User: The site I'm looking at features a tryptophan, set on a helix of a DUF6036 domain-containing protein from an Aerophobetes bacterium. The binder is a nanobody, and numbering runs sequentially along each chain, with no antibody scheme.

Target: MNLDMKSVKRELLNLKRIGNRWERRLFFAAIISEFLQKKHQMDLVVVGGNAVEFYTLGSYSTEDIDIVVTNFGIVENLLQYLDFEKIDRIWYREDIDISIDPVGSELAGDPKRVSRVSIKDKTVQVIGLEDIIVDRLNALIHWKSEQDGLWAQEIVAIHQEDIDWKYLEQRCKKKQVTSALEEIKEKIKPEDERI

Starting nanobody: QVQLQESGGGLVQAGGSLRLSCAASGSIFSELIAGWYRQAPGKQRELVAHSTSEIIMAYADSVKGRFTISRDNAKNTVYLQMNSLKPEDTAVYYCNAWFRDADGGISKYWGQGTQVTVSS

The two are predicted to dock like this:
Amino acid sequence: MNLDMKSVKRELLNLKRIGNRWERRLFFAAIISEFLQKKHQMDLVVVGGNAVEFYTLGSYSTEDIDIVVTNFGIVENLLQYLDFEKIDRIWYREDIDISIDPVGSELAGDPKRVSRVSIKDKTVQVIGLEDIIVDRLNALIHWKSEQDGLWAQEIVAIHQEDIDWKYLEQRCKKKQVTSALEEIKEKIKPEDERI
Amino acid sequence: QVQLQESGGGLVQAGGSLRLSCAASGSIFSELIAGWYRQAPGKQRELVAHSTSEIIMAYADSVKGRFTISRDNAKNTVYLQMNSLKPEDTAVYYCNAWFRDADGGISKYWGQGTQVTVSS
């Protein structure tokens, strides 16, 4: 038995101390991220809806933790050890109500732009601000997800002072979602300067 | 509405420490999300740290490991503990607070800033 995996199992007992579900999911991702870094020198990046939850200050609600890791097998071996059940591609453990989905091996974004988030005594990486905006706009335009367009607008409204607009505009052009970004910019323009 | 009052800035030698405070008053709504930004002369304002909740914090890479954001919800106060200060930390530091109202709107508030000067 791997002693480090035993330590992770003990850390899961601390999840119940976190009453807020989105904080609990992020803390779980941080526990896993620490193991992957220490044991396997492998980065974990939280993407998708859980990243939206972070950037919208917990107002978005999701069921799954979507992660990007370079080696799915290592993560899946840990989840098996932690008594998770695999249903299709999603790993679930009912008693702690955690669903986790290794969705890709390459970040759809710039790894140098990830947000490094501290939660309790742990750290986890979250897809960068501009890249999650692009991700949501991509869902709006190419998958017709109107709700994800509204979440992209929300993220921009909250974080507009932190956006690298040159980078965001370049990414939007490459993903063919520039028109959606321009609509958001028109909505937040002059009224954001009035109090 | 919410009003923010910053304190704790000043002059300090490199390697020293300062603790900034930001007291929020006015609004009864308790879910304020707070952060610290800074602006050095000739540069754009940048995020230093923010506290999404009592347990979730994010930091700029340039301050990680040296700065710690914390909050005391009973006092409606957010703190920035700045250790191992460097001359490049010299800036006006701004407290920022956000909340989401019942209709889903975002309200943002800024303090007036406090000067931090780190001498070599």

How does the nanobody sit on this site?

Model: Every structure and binding effect here is a computer prediction, not a measurement. The binder's CDR2 lies against that tryptophan, the target's Trp22, and runs alongside the target strand bearing Ser118. CDR3 reaches a helical stretch around the target's Ile158, flanked by acidic residues. Each trial edits the parent, meaning the best design so far, and is compared with it.

User: What does Ser53Ile do in CDR2?

Model: Computed binding goes down sharply. The binder's Ser53 hydrogen-bonds to the target's Glu23, whereas the isoleucine variant yields no reliable model of the complex. Isoleucine has no hydroxyl to offer and would put a branched, oily group beside a carboxylate, which may explain the loss. Serine stays.

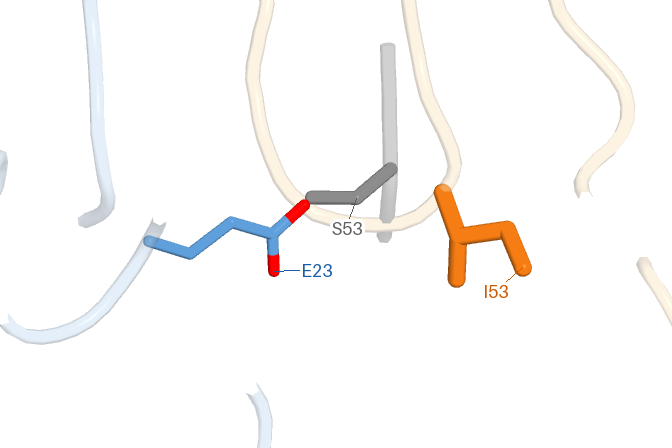
Ser53Ile beside the target's Glu23, with the old side chain in gray, the new one in orange and target residues in blue. The close-ups each come from a single predicted structure, whose polar contacts are dashed; a bond that most other predictions lack is treated as absent in the text.

User: And Lys108Leu, in CDR3?

Model: That brings a large predicted loss, so the parent stands. The binder's Lys108 forms a salt bridge with the target's Glu161, hydrogen-bonds to the backbone of Ala157 and Ile158, and rests against Ile158. Leucine can make none of the polar interactions and may fit poorly in such polar surroundings. With no trustworthy pose for the variant, lost charge and unwelcome grease can't be told apart.

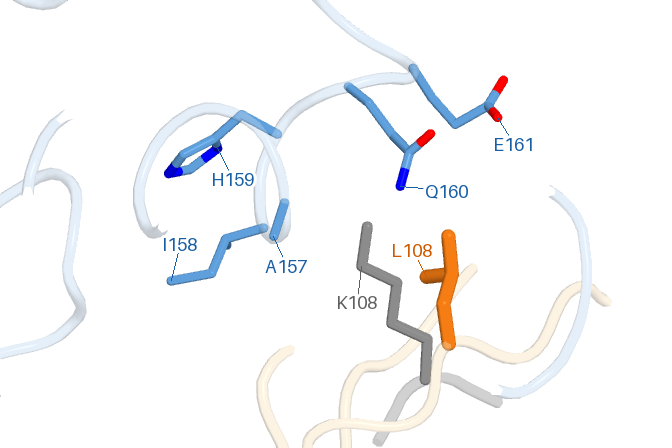
Lys108Leu near the target's Ala157, Ile158 and Glu161.

User: How does Ile56Ser fare in CDR2?

Model: Predicted affinity falls steeply. The binder's Ile56 nestles among the target's Trp22, Glu23, Leu26, Phe54 and Ile119, a largely hydrophobic pocket. The serine variant can't be placed on the target with confidence. A small polar side chain probably leaves that pocket underfilled, and isoleucine is kept.

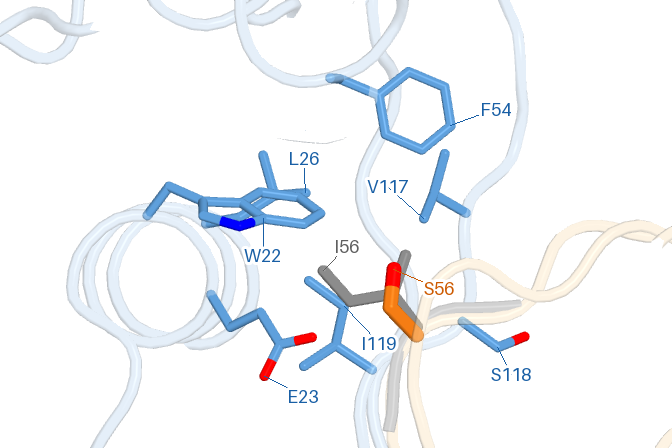
Ile56Ser among the target's Trp22, Glu23, Leu26, Phe54 and Ile119.

User: What about Thr52Tyr, in the same loop?

Model: It is predicted to boost binding. The binder's Thr52 touches the target's Trp22 and Leu57, while tyrosine keeps Leu57 and trades Trp22 for Phe54. Its ring plausibly covers this nonpolar patch better than the short threonine can. This design becomes the parent.

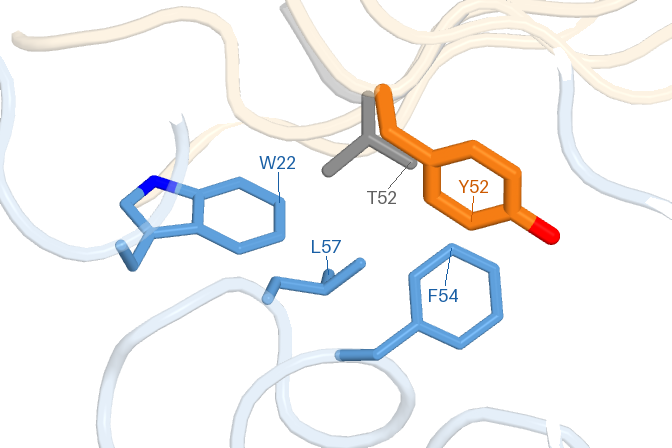
Thr52Tyr with the target's Trp22, Phe54 and Leu57.

User: What happens with Ile33Leu in CDR1?

Model: Computed binding goes up, and the edit is carried forward. Either side chain leans on the target's Leu57, and elsewhere the binder's Lys108 loses its hydrogen bond to the backbone of the target's Ala157. The contacts don't explain the gain, though leucine, branching farther from the backbone, may fit more comfortably.

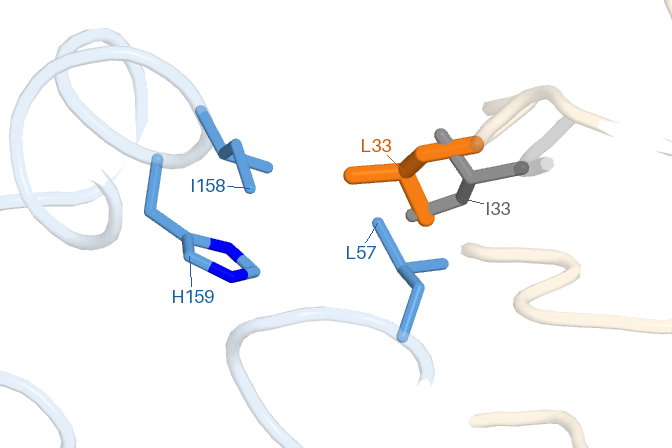
Ile33Leu near the target's Leu57, Ile158 and His159.

User: Back in CDR3, what does Lys108Ser do?

Model: Predicted affinity holds about level, so the parent keeps its lysine. Here that lysine makes salt bridges with the target's Glu161 and Glu193. Serine has no lasting contact, while the binder's His50 comes to rest against the target's Asp162. The positive charge therefore looks dispensable in this parent. The leucine result may reflect a poorly tolerated hydrophobic group, but it comes from a different parent, so the comparison is imperfect.

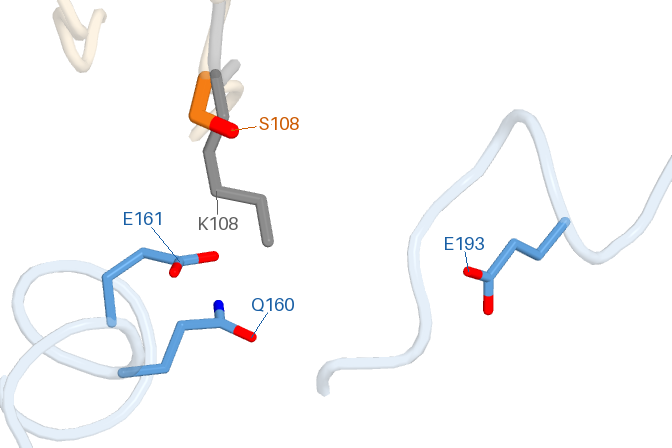
Lys108Ser near the target's Gln160, Glu161 and Glu193.

User: And Arg100Lys, also in CDR3?

Model: Computed binding is essentially unchanged. The binder's Arg100 forms a salt bridge with the target's Glu154, and the slightly shorter lysine keeps the charge but finds no steady partner. That bridge seems to add little, perhaps because water competes well for charged groups. The edit isn't adopted.

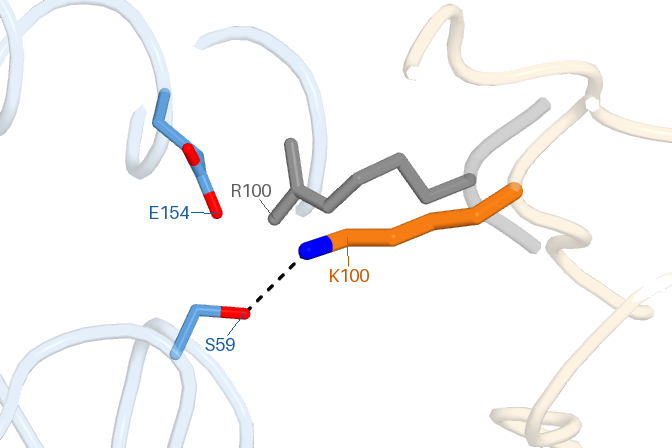
Arg100Lys with the target's Ser59 and Glu154.

User: How does Ala58Val turn out in CDR2?

Model: It gives a predicted gain and joins the parent. The binder's Ala58 only grazes the target's Arg116, whereas valine settles against Val117. Nearby, the binder's Tyr52 picks up the target's His159 and its Ile56 regains contact with the target's Phe54, although the binder's His50 loses a hydrogen bond to the target's Asp162. Valine suits an extended backbone and adds nonpolar surface, so it may seat the whole loop more snugly.

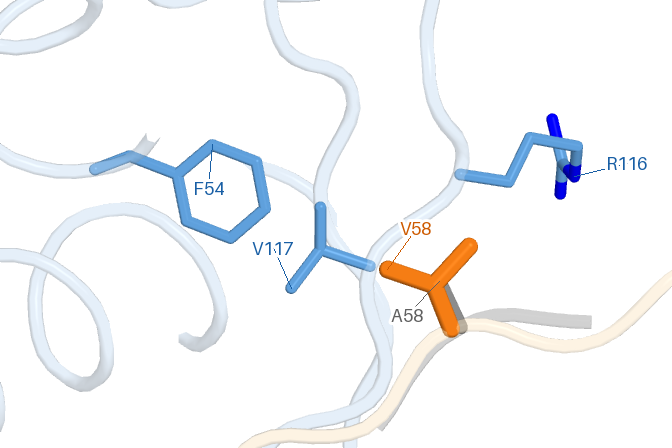
Ala58Val with the target's Phe54, Arg116 and Val117.

User: What about Tyr52Trp?

Model: This edit is predicted to diminish binding, so tyrosine stays. Tryptophan keeps the contacts with the target's Phe54, Leu57 and His159 and adds Tyr55. The binder's Tyr59, Trp98 and Lys108 also gain contacts, with the target's Ser118, Leu57 and the Ile158 backbone, respectively. But the binder's Leu33, Ile56 and Val58 come away from the target's Leu57, Phe54 and Val117, in that order. The likely reading is that tyrosine fills space threonine leaves open, while the larger indole disturbs its neighbors' packing.

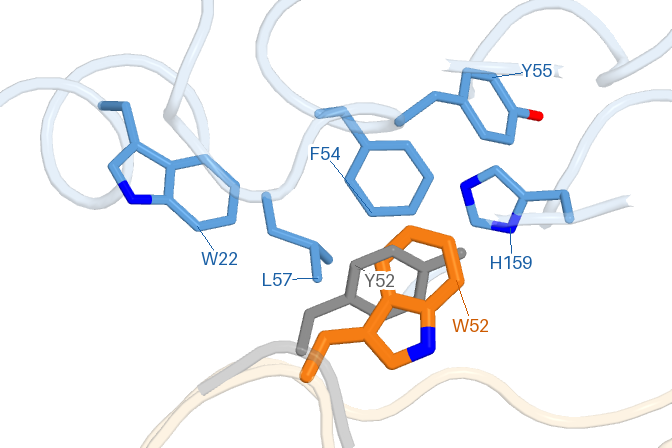
Tyr52Trp among the target's Trp22, Phe54, Tyr55, Leu57 and His159.

User: What comes of Ile106Arg in CDR3?

Model: The variant scores neither clearly above nor below the parent in predicted binding. The binder's Ile106 lies against the target's Ile158. Arginine exchanges that for a salt bridge with the target's Glu154, and the binder's His50 recovers its hydrogen bond to the target's Asp162. The polar gains may simply offset the lost packing. Isoleucine remains.

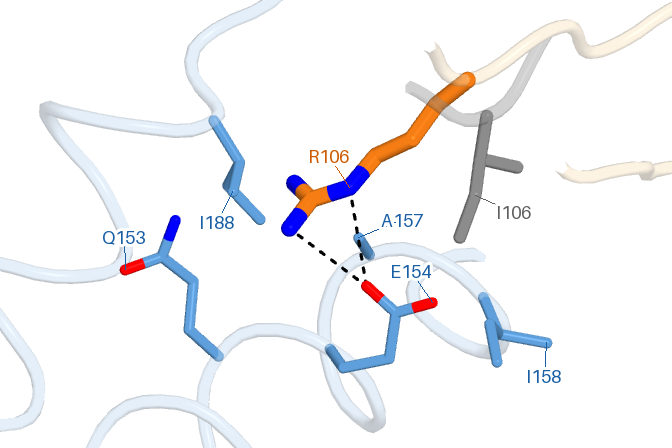
Ile106Arg near the target's Glu154, Ala157 and Ile158.

User: And Met57Ser in CDR2?

Model: There is no real predicted gain or loss, and the parent is retained. Methionine and serine both hydrogen-bond to the target's Ser118, backbone to backbone. That bond needs no particular side chain, which probably explains why the swap is tolerated.

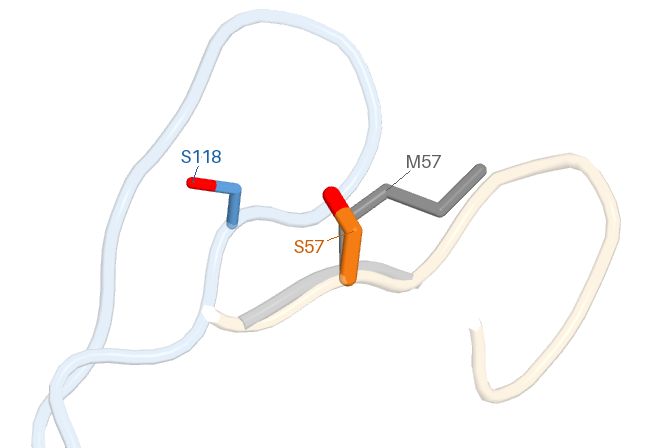
Met57Ser beside the target's Ser118.

User: What does Ile28Pro do in CDR1?

Model: Computed binding stays about where it is. Neither residue makes a persistent contact with the target. Proline restricts a loop's backbone, but any such effect doesn't show here, and the edit is left out.

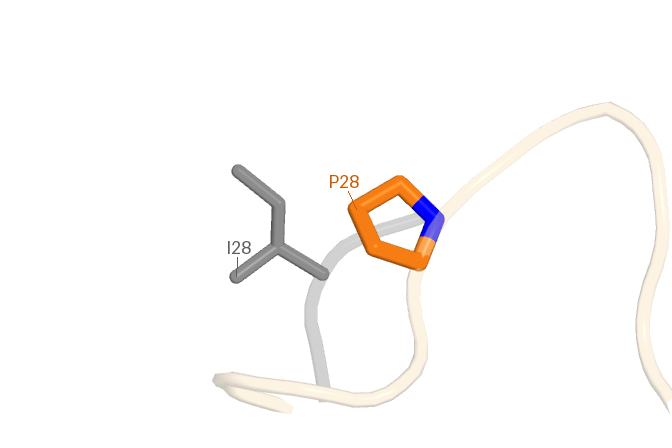
Ile28Pro, with no target residue near enough to draw.

User: How about Glu54Thr in CDR2?

Model: Predicted affinity hardly moves. The binder's Glu54 just brushes the target's Glu23, and threonine has no stable contact. Removing a negative charge near another might relieve repulsion, but these side chains seem to meet too loosely for it to matter. The parent keeps glutamate.

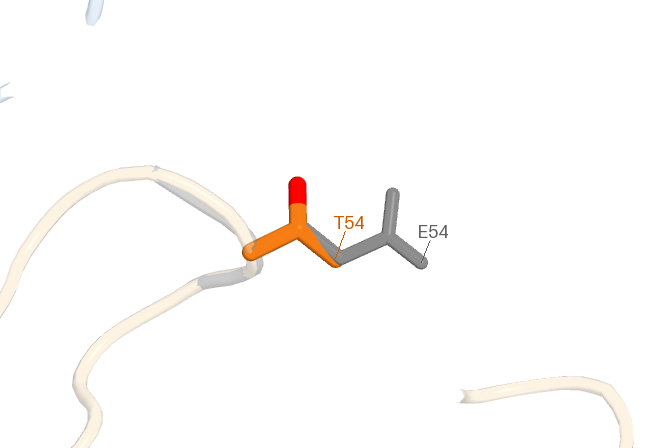
Glu54Thr, with no target residue close enough to be shown.

User: What is the effect of Glu31Leu in CDR1?

Model: The prediction is a tie with the parent, which stays in place. Neither side chain holds on to the target, yet contacts shift elsewhere. The binder's Arg100 lets go of the target's Ser59 and Glu154, and its Ile106 leaves the target's Ile158, while its His50 gains a hydrogen bond to the target's Asp162. This suggests that those CDR3 contacts can be traded at little cost.

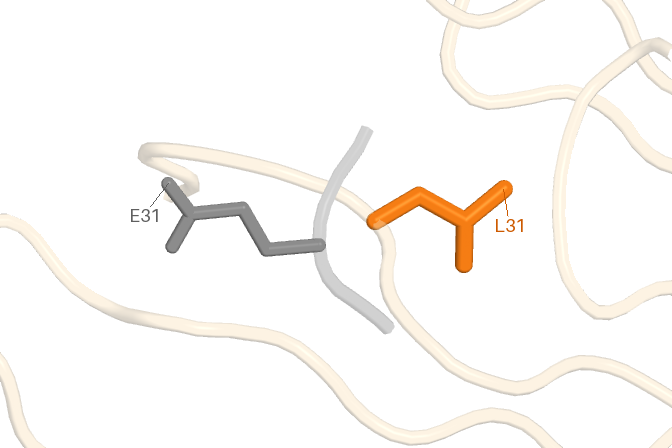
Glu31Leu, with the old binder laid onto the new pose and no target residue near enough to draw.

User: What does Arg100Lys do now that the parent carries Val58?

Model: Once again, computed binding is about the same. In this parent the arginine hydrogen-bonds to the target's Ser59 as well as pairing with Glu154, and lysine merely skims Ser59. Both trials suggest that arginine's specific contacts matter little, though neither removes the positive charge. Arginine stays.

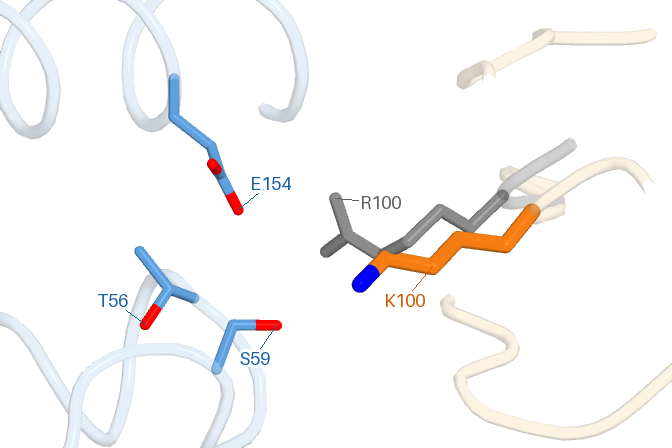
Arg100Lys with the target's Thr56, Ser59 and Glu154.

User: And Ser107Asn in CDR3?

Model: It leaves predicted affinity much as it is. One small polar side chain replaces another, and neither engages the target consistently, so there is little to gain or lose. The edit isn't carried forward.

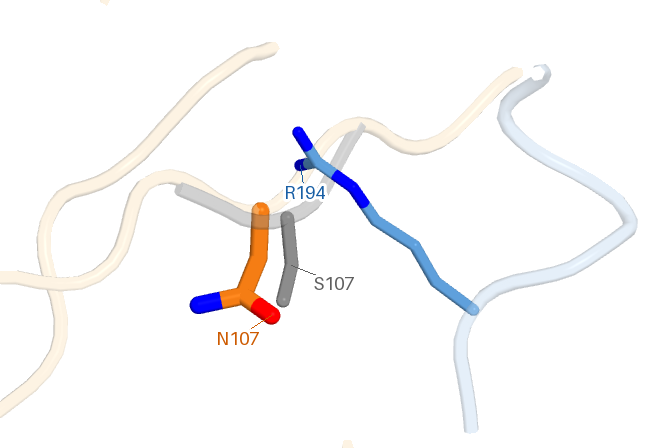
Ser107Asn near the target's Arg194.

User: Which design is best overall?

Model: The one combining Thr52Tyr, Ile33Leu and Ala58Val. It scores far above the starting nanobody in predicted binding, and its interface is modelled with confidence.

Final nanobody: QVQLQESGGGLVQAGGSLRLSCAASGSIFSELLAGWYRQAPGKQRELVAHSYSEIIMVYADSVKGRFTISRDNAKNTVYLQMNSLKPEDTAVYYCNAWFRDADGGISKYWGQGTQVTVSS

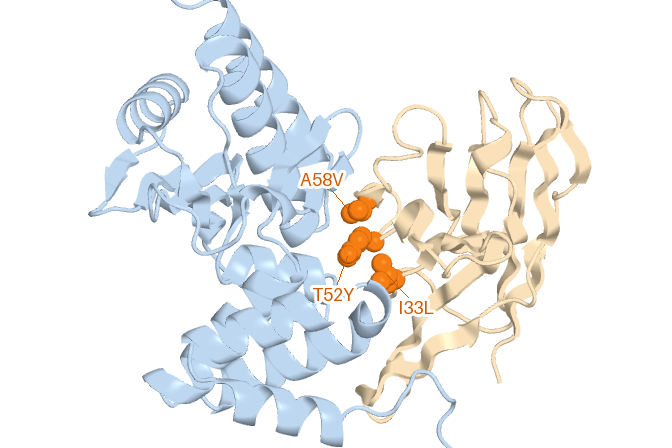
The whole final complex, with the target in pale blue, the binder in pale orange and the side chains that differ from the start as orange spheres.

User: So what does this target want from a binder?

Model: The predictions favor well-fitted hydrophobic packing centered on CDR2. That means a side chain like the binder's Ile56 in the pocket by the target's Trp22, Leu26, Phe54 and Ile119, and tyrosine at binder position 52 against the target's Phe54, Leu57 and His159. Leucine at 33 and valine at 58 extend the packing to the target's Leu57 and Val117. The binder's position 53 favors serine, a small hydrogen-bond donor for the target's Glu23.

The binder's Ile55 and Met57 pair through their backbones with the target's Lys120 and Ser118, and position 57 also accepts serine. Ile55 adds packing of its own, the binder's Trp98 meets the target's Ile158, and its Tyr37 hydrogen-bonds to the target's Asp162, but no trial tests these residues. The CDR3 salt bridges look negotiable, and edits at binder positions 28, 31, 54 and 107 make no clear predicted difference.

The predictions argue against a small polar residue at binder position 56, isoleucine at 53, a ring as large as tryptophan at 52 and, at least in the starting design, leucine at 108.